# Changing a minibinder against a Lachnellula RNase III domain-containing protein

The target is an RNase III domain-containing protein from Lachnellula.

Target sequence: MMVKSKAVVVPEVEKIMNYRCKNPELCWEALQGKQPGKYPEGNKRLAMLGDKTMAHAQLKKWYVSGLNTEAGSQIVSSLGANWHLTMRGKQLGLDRLINPGPAQKGLVSDFLVADTMEALVGAVEMDGATKEELEEVMERLGVL

Starting binder: NEEEEEERKEYIREIKSAIKNAKRFAKIVINMIKEGKPEKSIKTAADGLKRQLEAIEFFLEKLK

The two are predicted to dock like this:
């Protein structure tokens, strides 16, 4: 798959999330694999943030449910697992929207799909989304 | 080869874990229904069960 431009992919991701980025550069960053220049680690910084944002929201939902801590631990673990994030990301078509970086010859790894799911959550949070908007994005991505 | 064999062992471990967790969530759902818990709480447990079944399917596909 050829690399698509920011002007093409950002609106497509915004439709998936039903969220319009105030700073589309954040959404663009979330779609980047490792590459020289502006994104040397790709989207990993945003993914690191998004992982914690997701876990926090998942735990709040679990807390309200009244389920015990063993169940809560399993819910958070499964929602954030690489296999789950990869599966949801591919179902959403994100693998076609990711820029994997020059070393990958256009291939998007499962790990990059999973990282991108987390990075999108991180991007929306850094974009200044409200708590409700952020939760709605996570619901639409299938991670809440 | 040795790397492939280790990957298959990992997929099998994931399937076994998911089966164990699916049994746990199924019991939770049944007990919550008996106890008359709120529908939203029951749904949260049922979603946990659903994800474990999805994990099983995912890792079985990897073994093909």
């Amino acid at each position: 798959m050829m690399v698509k431009s920011k002007a093409v992919v950002v609106p497509e991701v915004e439709k998936i999330m039903n969220y319009r980025c105030k700073n589309p550069e954040l959404c663009w960053e979330a779609l980047q694999g490792k590459q020289p220049g502006k994104y040397p680690e790709g989207n990993k910084r945003l993914a690191m943030l998004g992982d914690k944002t997701m876990a926090h929201a998942q735990l709040k939902k679990w807390y309200v449910s009244g389920l015990n801590t063993e169940a809560g631990s399993q819910i958070v673990s499964s929602l954030g697992a690489n296999w789950h994030l990869t599966m949801r990301g591919k179902q959403l078509g994100l693998d076609r929207l990711i820029n994997p970086g020059p070393a990958q010859k256009g291939l998007v790894s499962d790990f990059l799909v999973a990282d991108t799911m987390e990075a999108l959550v991180g991007a929306v949070e850094m974009d200044g989304a409200t708590k409700e908007e952020l939760e709605e994005v996570m619901e639409r991505l299938g991670v809440l | 080869n040795e790397e492939e064999e280790e990957e298959r062992k990992e997929y099998i471990r994931e399937i076994k874990s998911a089966i164990k967790n699916a049994k746990r969530f199924a019991k939770i759902v049944i007990n919550m229904i008996k106890e008359g818990k709120p529908e939203k709480s029951i749904k949260t447990a049922a979603d946990g069960l659903k994800r474990q079944l999805e994990a099983i399917e995912f890792f079985l596909e990897k073994l093909k």

All structures and binding effects described here are computed, not measured.

## R24M

What happens when the binder's Arg24 becomes methionine?

Prediction: The modelled interaction gets stronger. Arg24, on the first helix, forms a salt bridge with target Glu70. Methionine gives up the charge pairing but lies against Glu70, Ala71 and Gln74, suggesting that broader nonpolar contact is worth more here. This variant becomes the baseline.

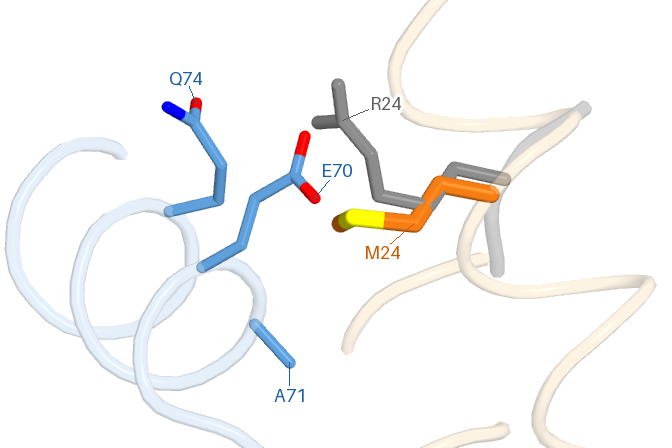
R24M, with the old side chain in gray, the new in orange, and target Glu70, Ala71 and Gln74 in blue. In every panel, a dashed line is a polar contact in that particular model; a bond that most other predictions lack is treated as absent in the text.

## F25V

How does valine fare in place of the neighboring Phe25?

Prediction: Predicted binding is much weaker. The phenyl ring covers target Ala71, Gln74 and Ile75, and valine is probably too short to fill that space. The variant cannot be placed reliably on the target, so Phe25 stays.

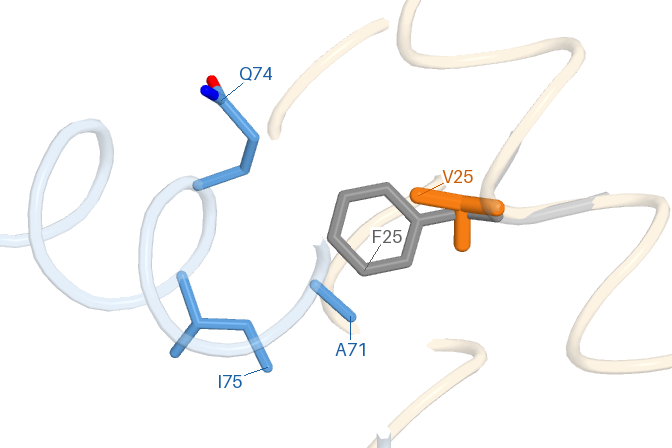
F25V laid onto the baseline pose, beside target Ala71, Gln74 and Ile75.

## A45W/E54Q

What do tryptophan at 45 and glutamine at 54 do on the binder's second helix?

Prediction: They greatly weaken the modelled interaction. In the baseline, Ala45 sits against target Leu67, while Glu54 touches Trp83 and Met87 and forms a salt bridge with Arg88. Crowding or the lost charge could be responsible, but the variant yields no dependable pose to inspect.

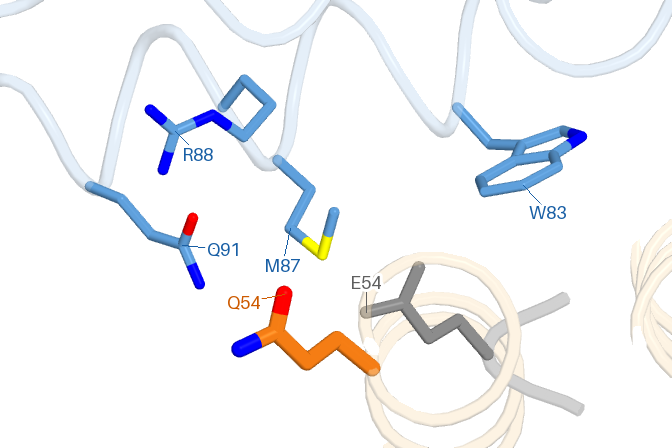
E54Q with target Trp83, Met87, Arg88 and Gln91.

## E54V/A55Y/F58Y

What if valine at 54 accompanies tyrosines at 55 and 58?

Prediction: Binding is predicted to be far weaker. Val54 keeps target Met87 but loses Trp83 and the Arg88 salt bridge. Tyr55 and Tyr58 retain contact with target Trp83, the former adding hydrogen bonds to His84 and the Ser78 backbone, the latter reaching Met87. Added hydrogen bonds evidently do not guarantee a gain.

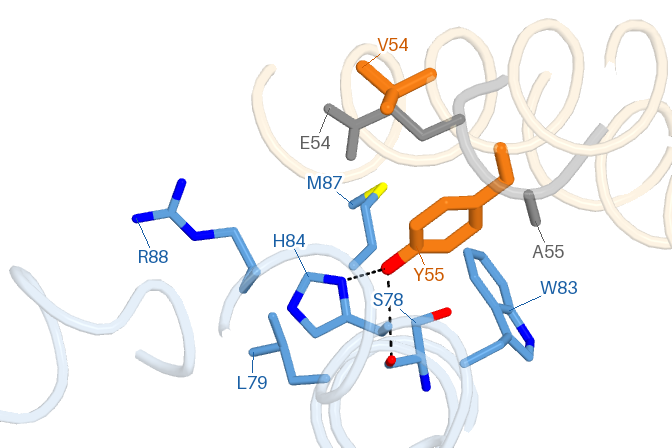
A55Y and E54V among target Ser78, Trp83, His84, Met87 and Arg88.

## F25L/R51M

How does the binder respond to leucine at 25 and methionine at 51?

Prediction: The modelled interaction weakens sharply. Leu25 only grazes target Ala71 and Ile75. Met51 lies along target Ile75, Ser78 and Leu79, but lacks arginine's hydrogen bond to Ser78 and its contact with His84. Losing the ring is a plausible cause, given F25V, though neither change is isolated.

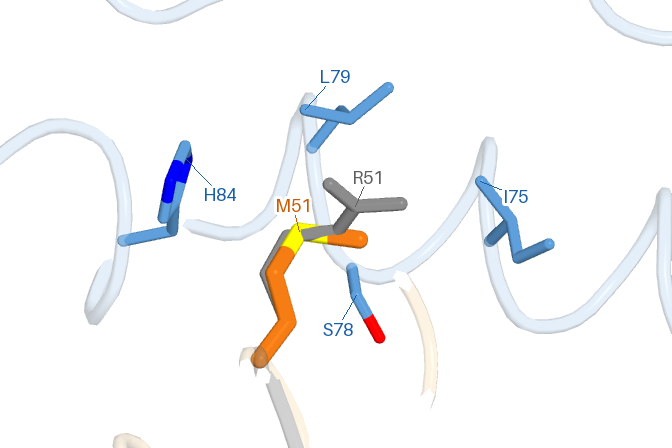
R51M beside target Ile75, Ser78, Leu79 and His84.

## S41N/T44V

What comes of asparagine at 41 and valine at 44, early in the second helix?

Prediction: Predicted binding is stronger. Both residues still touch target Ser65, yet position 41 loses its hydrogen bond to that backbone and 44 loses Leu67. Elsewhere, binder Arg51 settles against target Ser78, and binder Glu54 loses its salt bridge. These contacts do not readily explain the gain. Both changes join the baseline.

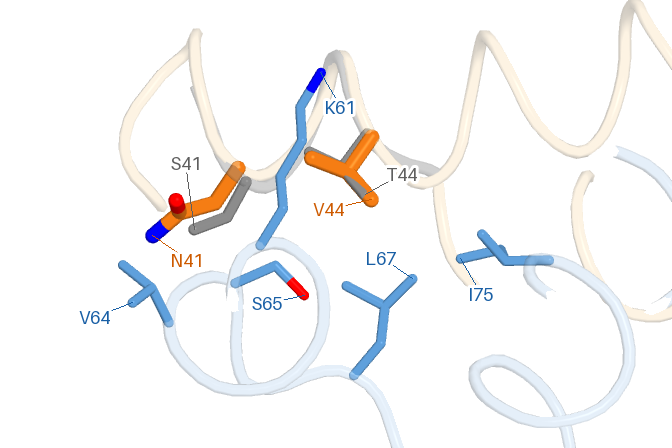
T44V and S41N near target Lys61, Ser65 and Leu67.

## E54L/K62H

What is the effect of leucine at 54 with histidine at 62?

Prediction: The modelled interaction gets weaker. Leu54 touches target Trp83 as glutamate does, while His62 loses lysine's faint contact with target Asp110. Removing the charged side chains may matter, but the contacts shift too little to say.

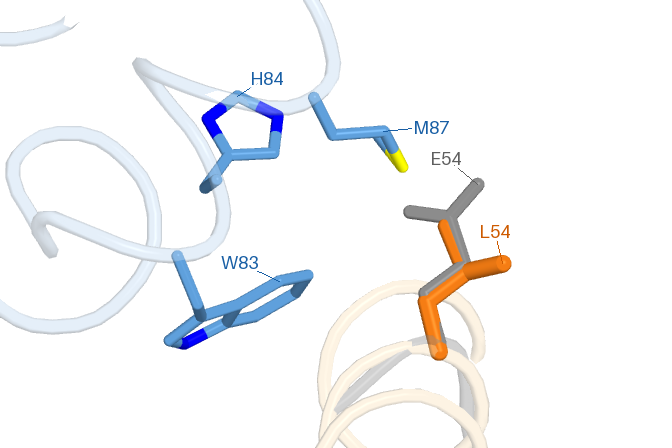
E54L with target Trp83, His84 and Met87.

## R51T/A55R/F58W

How do threonine at 51, arginine at 55 and tryptophan at 58 behave together?

Prediction: They strengthen predicted binding. Position 51 trades target Ser78, Leu79 and His84 for Trp83, and binder Gln52 takes over hydrogen bonding to Ser78. Arg55 stays against target Trp83, while Trp58 extends beyond it to Thr86 and Met87. The larger ring and arginine's long side chain may enclose Trp83 more snugly. The whole set enters the baseline.

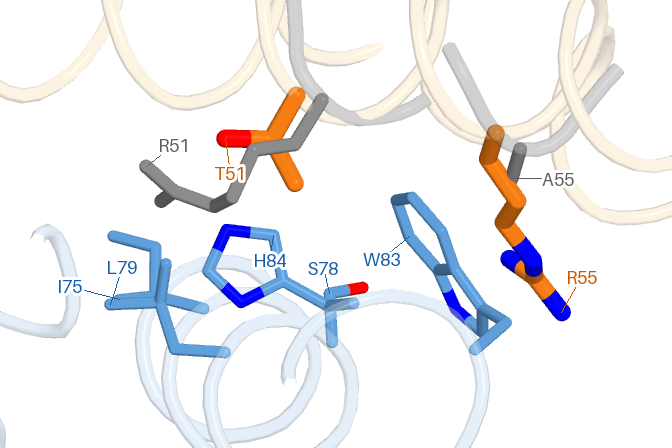
R51T and A55R around target Ser78, Leu79, Trp83 and His84.

## K62R

What happens when arginine replaces Lys62, near the binder's end?

Prediction: Predicted binding is essentially unchanged. In this baseline Lys62 forms a salt bridge with target Asp110, whereas arginine makes no lasting contact. The bridge therefore seems to contribute little. Lys62 remains.

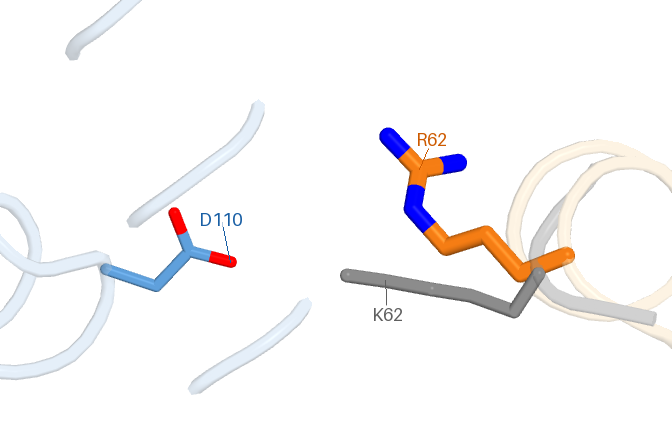
K62R and target Asp110.

## F25Y

What does adding a hydroxyl to the binder's Phe25 do?

Prediction: It weakens the modelled interaction. Tyrosine gains a hydrogen bond to target Gln74 but leaves Ala71 and Ile75. That nonpolar patch probably suits a plain ring better, and the baseline keeps phenylalanine.

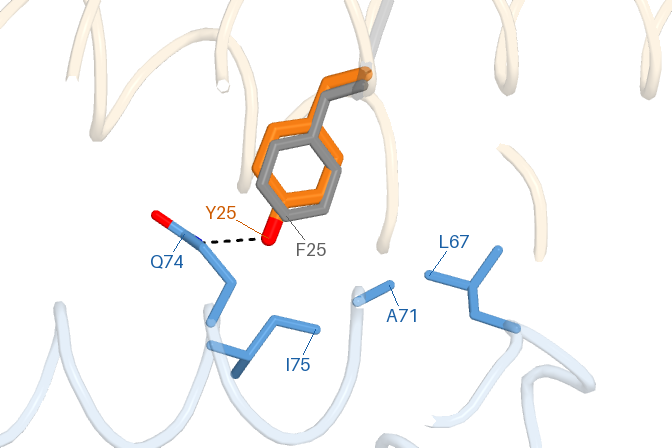
F25Y beside target Leu67, Ala71, Gln74 and Ile75.

## E54Q/W58F

What if Glu54 becomes glutamine and position 58 returns to phenylalanine?

Prediction: Computed binding is weaker. Gln54 preserves the contacts with target Trp83 and Met87, but Phe58 reaches only Trp83, giving up Thr86 and Met87. This points toward ring size, although the lost charge could also contribute.

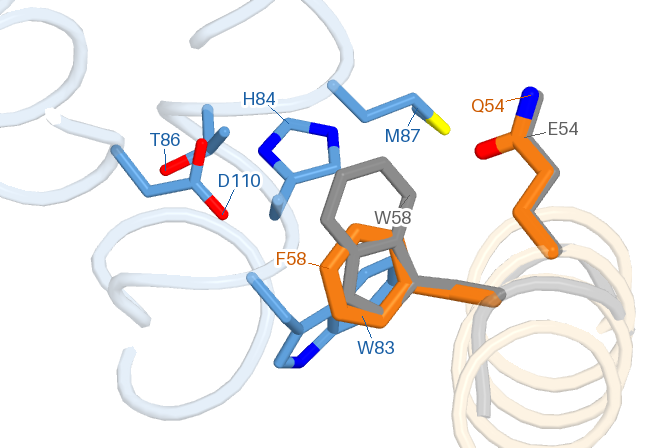
E54Q and W58F with target Trp83, Thr86 and Met87.

## V44A/A45G/E54D

How does shortening the side chains at 44, 45 and 54 play out?

Prediction: The interaction is modelled as weaker. Val44 rests against target Lys61 and Ser65, whereas alanine merely brushes Ser65 and Leu67. Gly45 nearly loses target Leu67, and binder Asn41 comes off Ser65. Asp54 still meets target Trp83 and Met87, so the cost may lie in looser packing around 44 and 45, or in glycine destabilizing the helix.

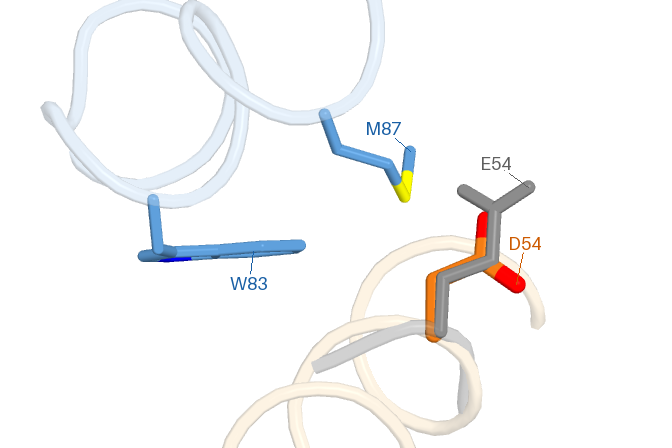
E54D next to target Trp83 and Met87.

## N41S

What follows from returning position 41 to serine?

Prediction: The modelled interaction stays about the same. Serine touches target Ser65 as asparagine does and restores the hydrogen bond to its backbone. This suggests that T44V accounts for the earlier S41N/T44V gain. Asn41 stays in the baseline.

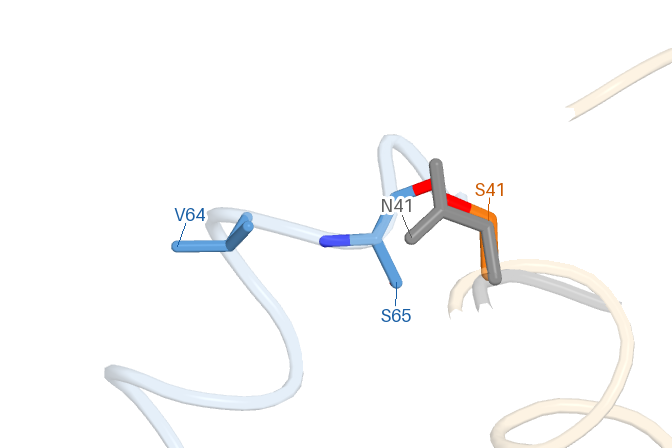
N41S beside target Val64 and Ser65.

## F59L

How does leucine compare with the binder's Phe59?

Prediction: Predicted binding is weaker with leucine. Phe59 leans against target Trp83, while Leu59 has no persistent target contact. The reach and flat face of the aromatic ring probably matter.

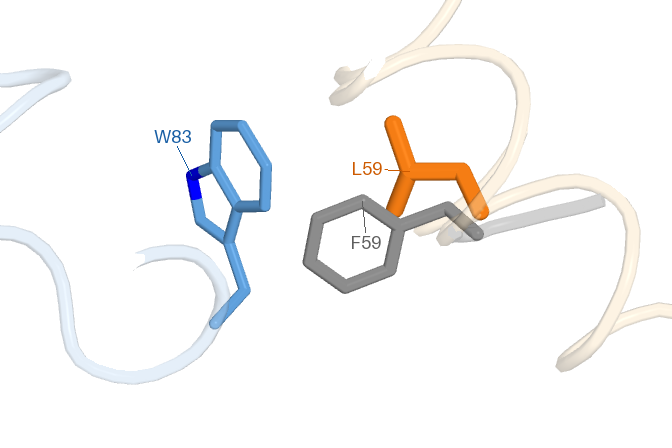
F59L with target Trp83.

## F25I/R55L/W58R

What results from isoleucine at 25, leucine at 55 and arginine at 58?

Prediction: The modelled interaction becomes much weaker, and the binder sits differently. Position 25 moves from target Ala71, Gln74 and Ile75 to Trp83. Positions 55 and 58 both leave Trp83: Leu55 meets target Leu67 and Ile75, while Arg58 touches Ser65 and Leu67 and hydrogen bonds to the backbone of Ser65 and Gly66. Removing aromatic anchors from both helices may undo the original arrangement.

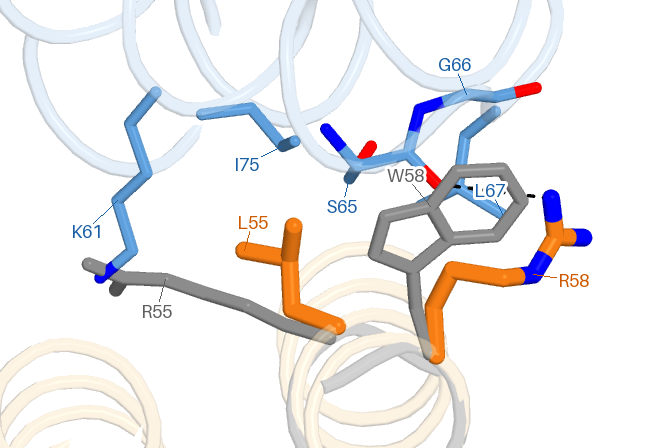
W58R and R55L near target Ser65, Gly66, Leu67 and Ile75, with the old binder laid onto the new pose.

## V44I/R55G/W58Y

Where do isoleucine at 44, glycine at 55 and tyrosine at 58 lead?

Prediction: They give weaker predicted binding. Ile44 keeps valine's contacts with target Lys61 and Ser65. Gly55 scarcely reaches target Trp83, and Tyr58 retains Trp83 but loses Thr86 and Met87. Thinner coverage of this patch is a likely cause, though no single change can be blamed.

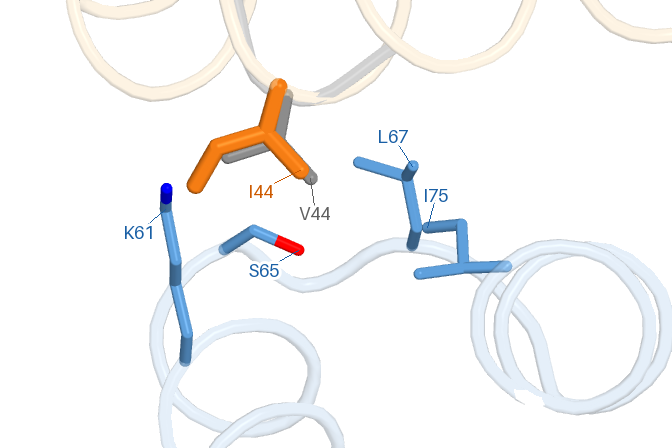
V44I near target Lys61, Ser65, Leu67 and Ile75.

## R24M/S41N/T44V/R51T/A55R/F58W

The best design overall combines these changes. Its interface is modelled with confidence, and its predicted binding is much stronger than the starting binder's.

Final binder: NEEEEEERKEYIREIKSAIKNAKMFAKIVINMIKEGKPEKNIKVAADGLKTQLERIEWFLEKLK

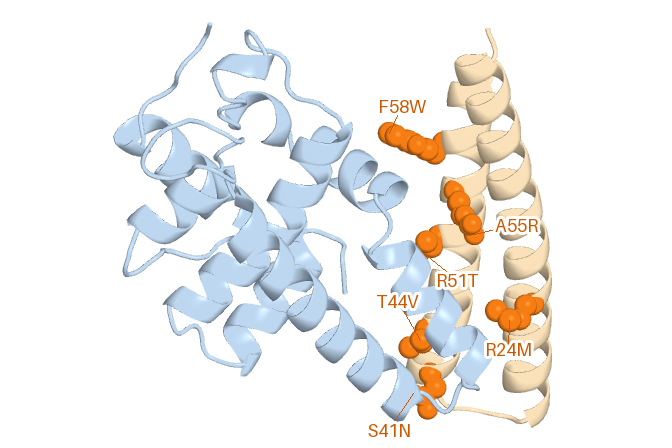
The final complex, with the target in pale blue, the binder in pale orange, and side chains that differ from the start as orange spheres.

## What this target wants from a binder

On the binder's first helix, the predictions favor nonpolar cover for target Ala71, Gln74 and Ile75: methionine at 24 and phenylalanine at 25, with binder Asn21 hydrogen bonding to Gln74.

On the second helix, they favor a cluster around target Trp83. Phenylalanine at 59 is preferred to leucine, and the combination of Thr51, Arg55 and Trp58 extends coverage to target Thr86 and Met87, with binder Gln52 hydrogen bonding to target Ser78. Near target Ser65 and Leu67, the compact, nonpolar Val44 and Ala45 suit the binder well. Position 41 accepts serine or asparagine, and 62 accepts lysine or arginine.

The predictions argue against shrinking Phe25 or giving it a hydroxyl. Variants that replace Glu54, Ala45, Arg55 or Trp58 also fare worse, although each carries several changes, so those cautions are less certain. Overall, close nonpolar and aromatic contact appears to count for more than an extra hydrogen bond or salt bridge.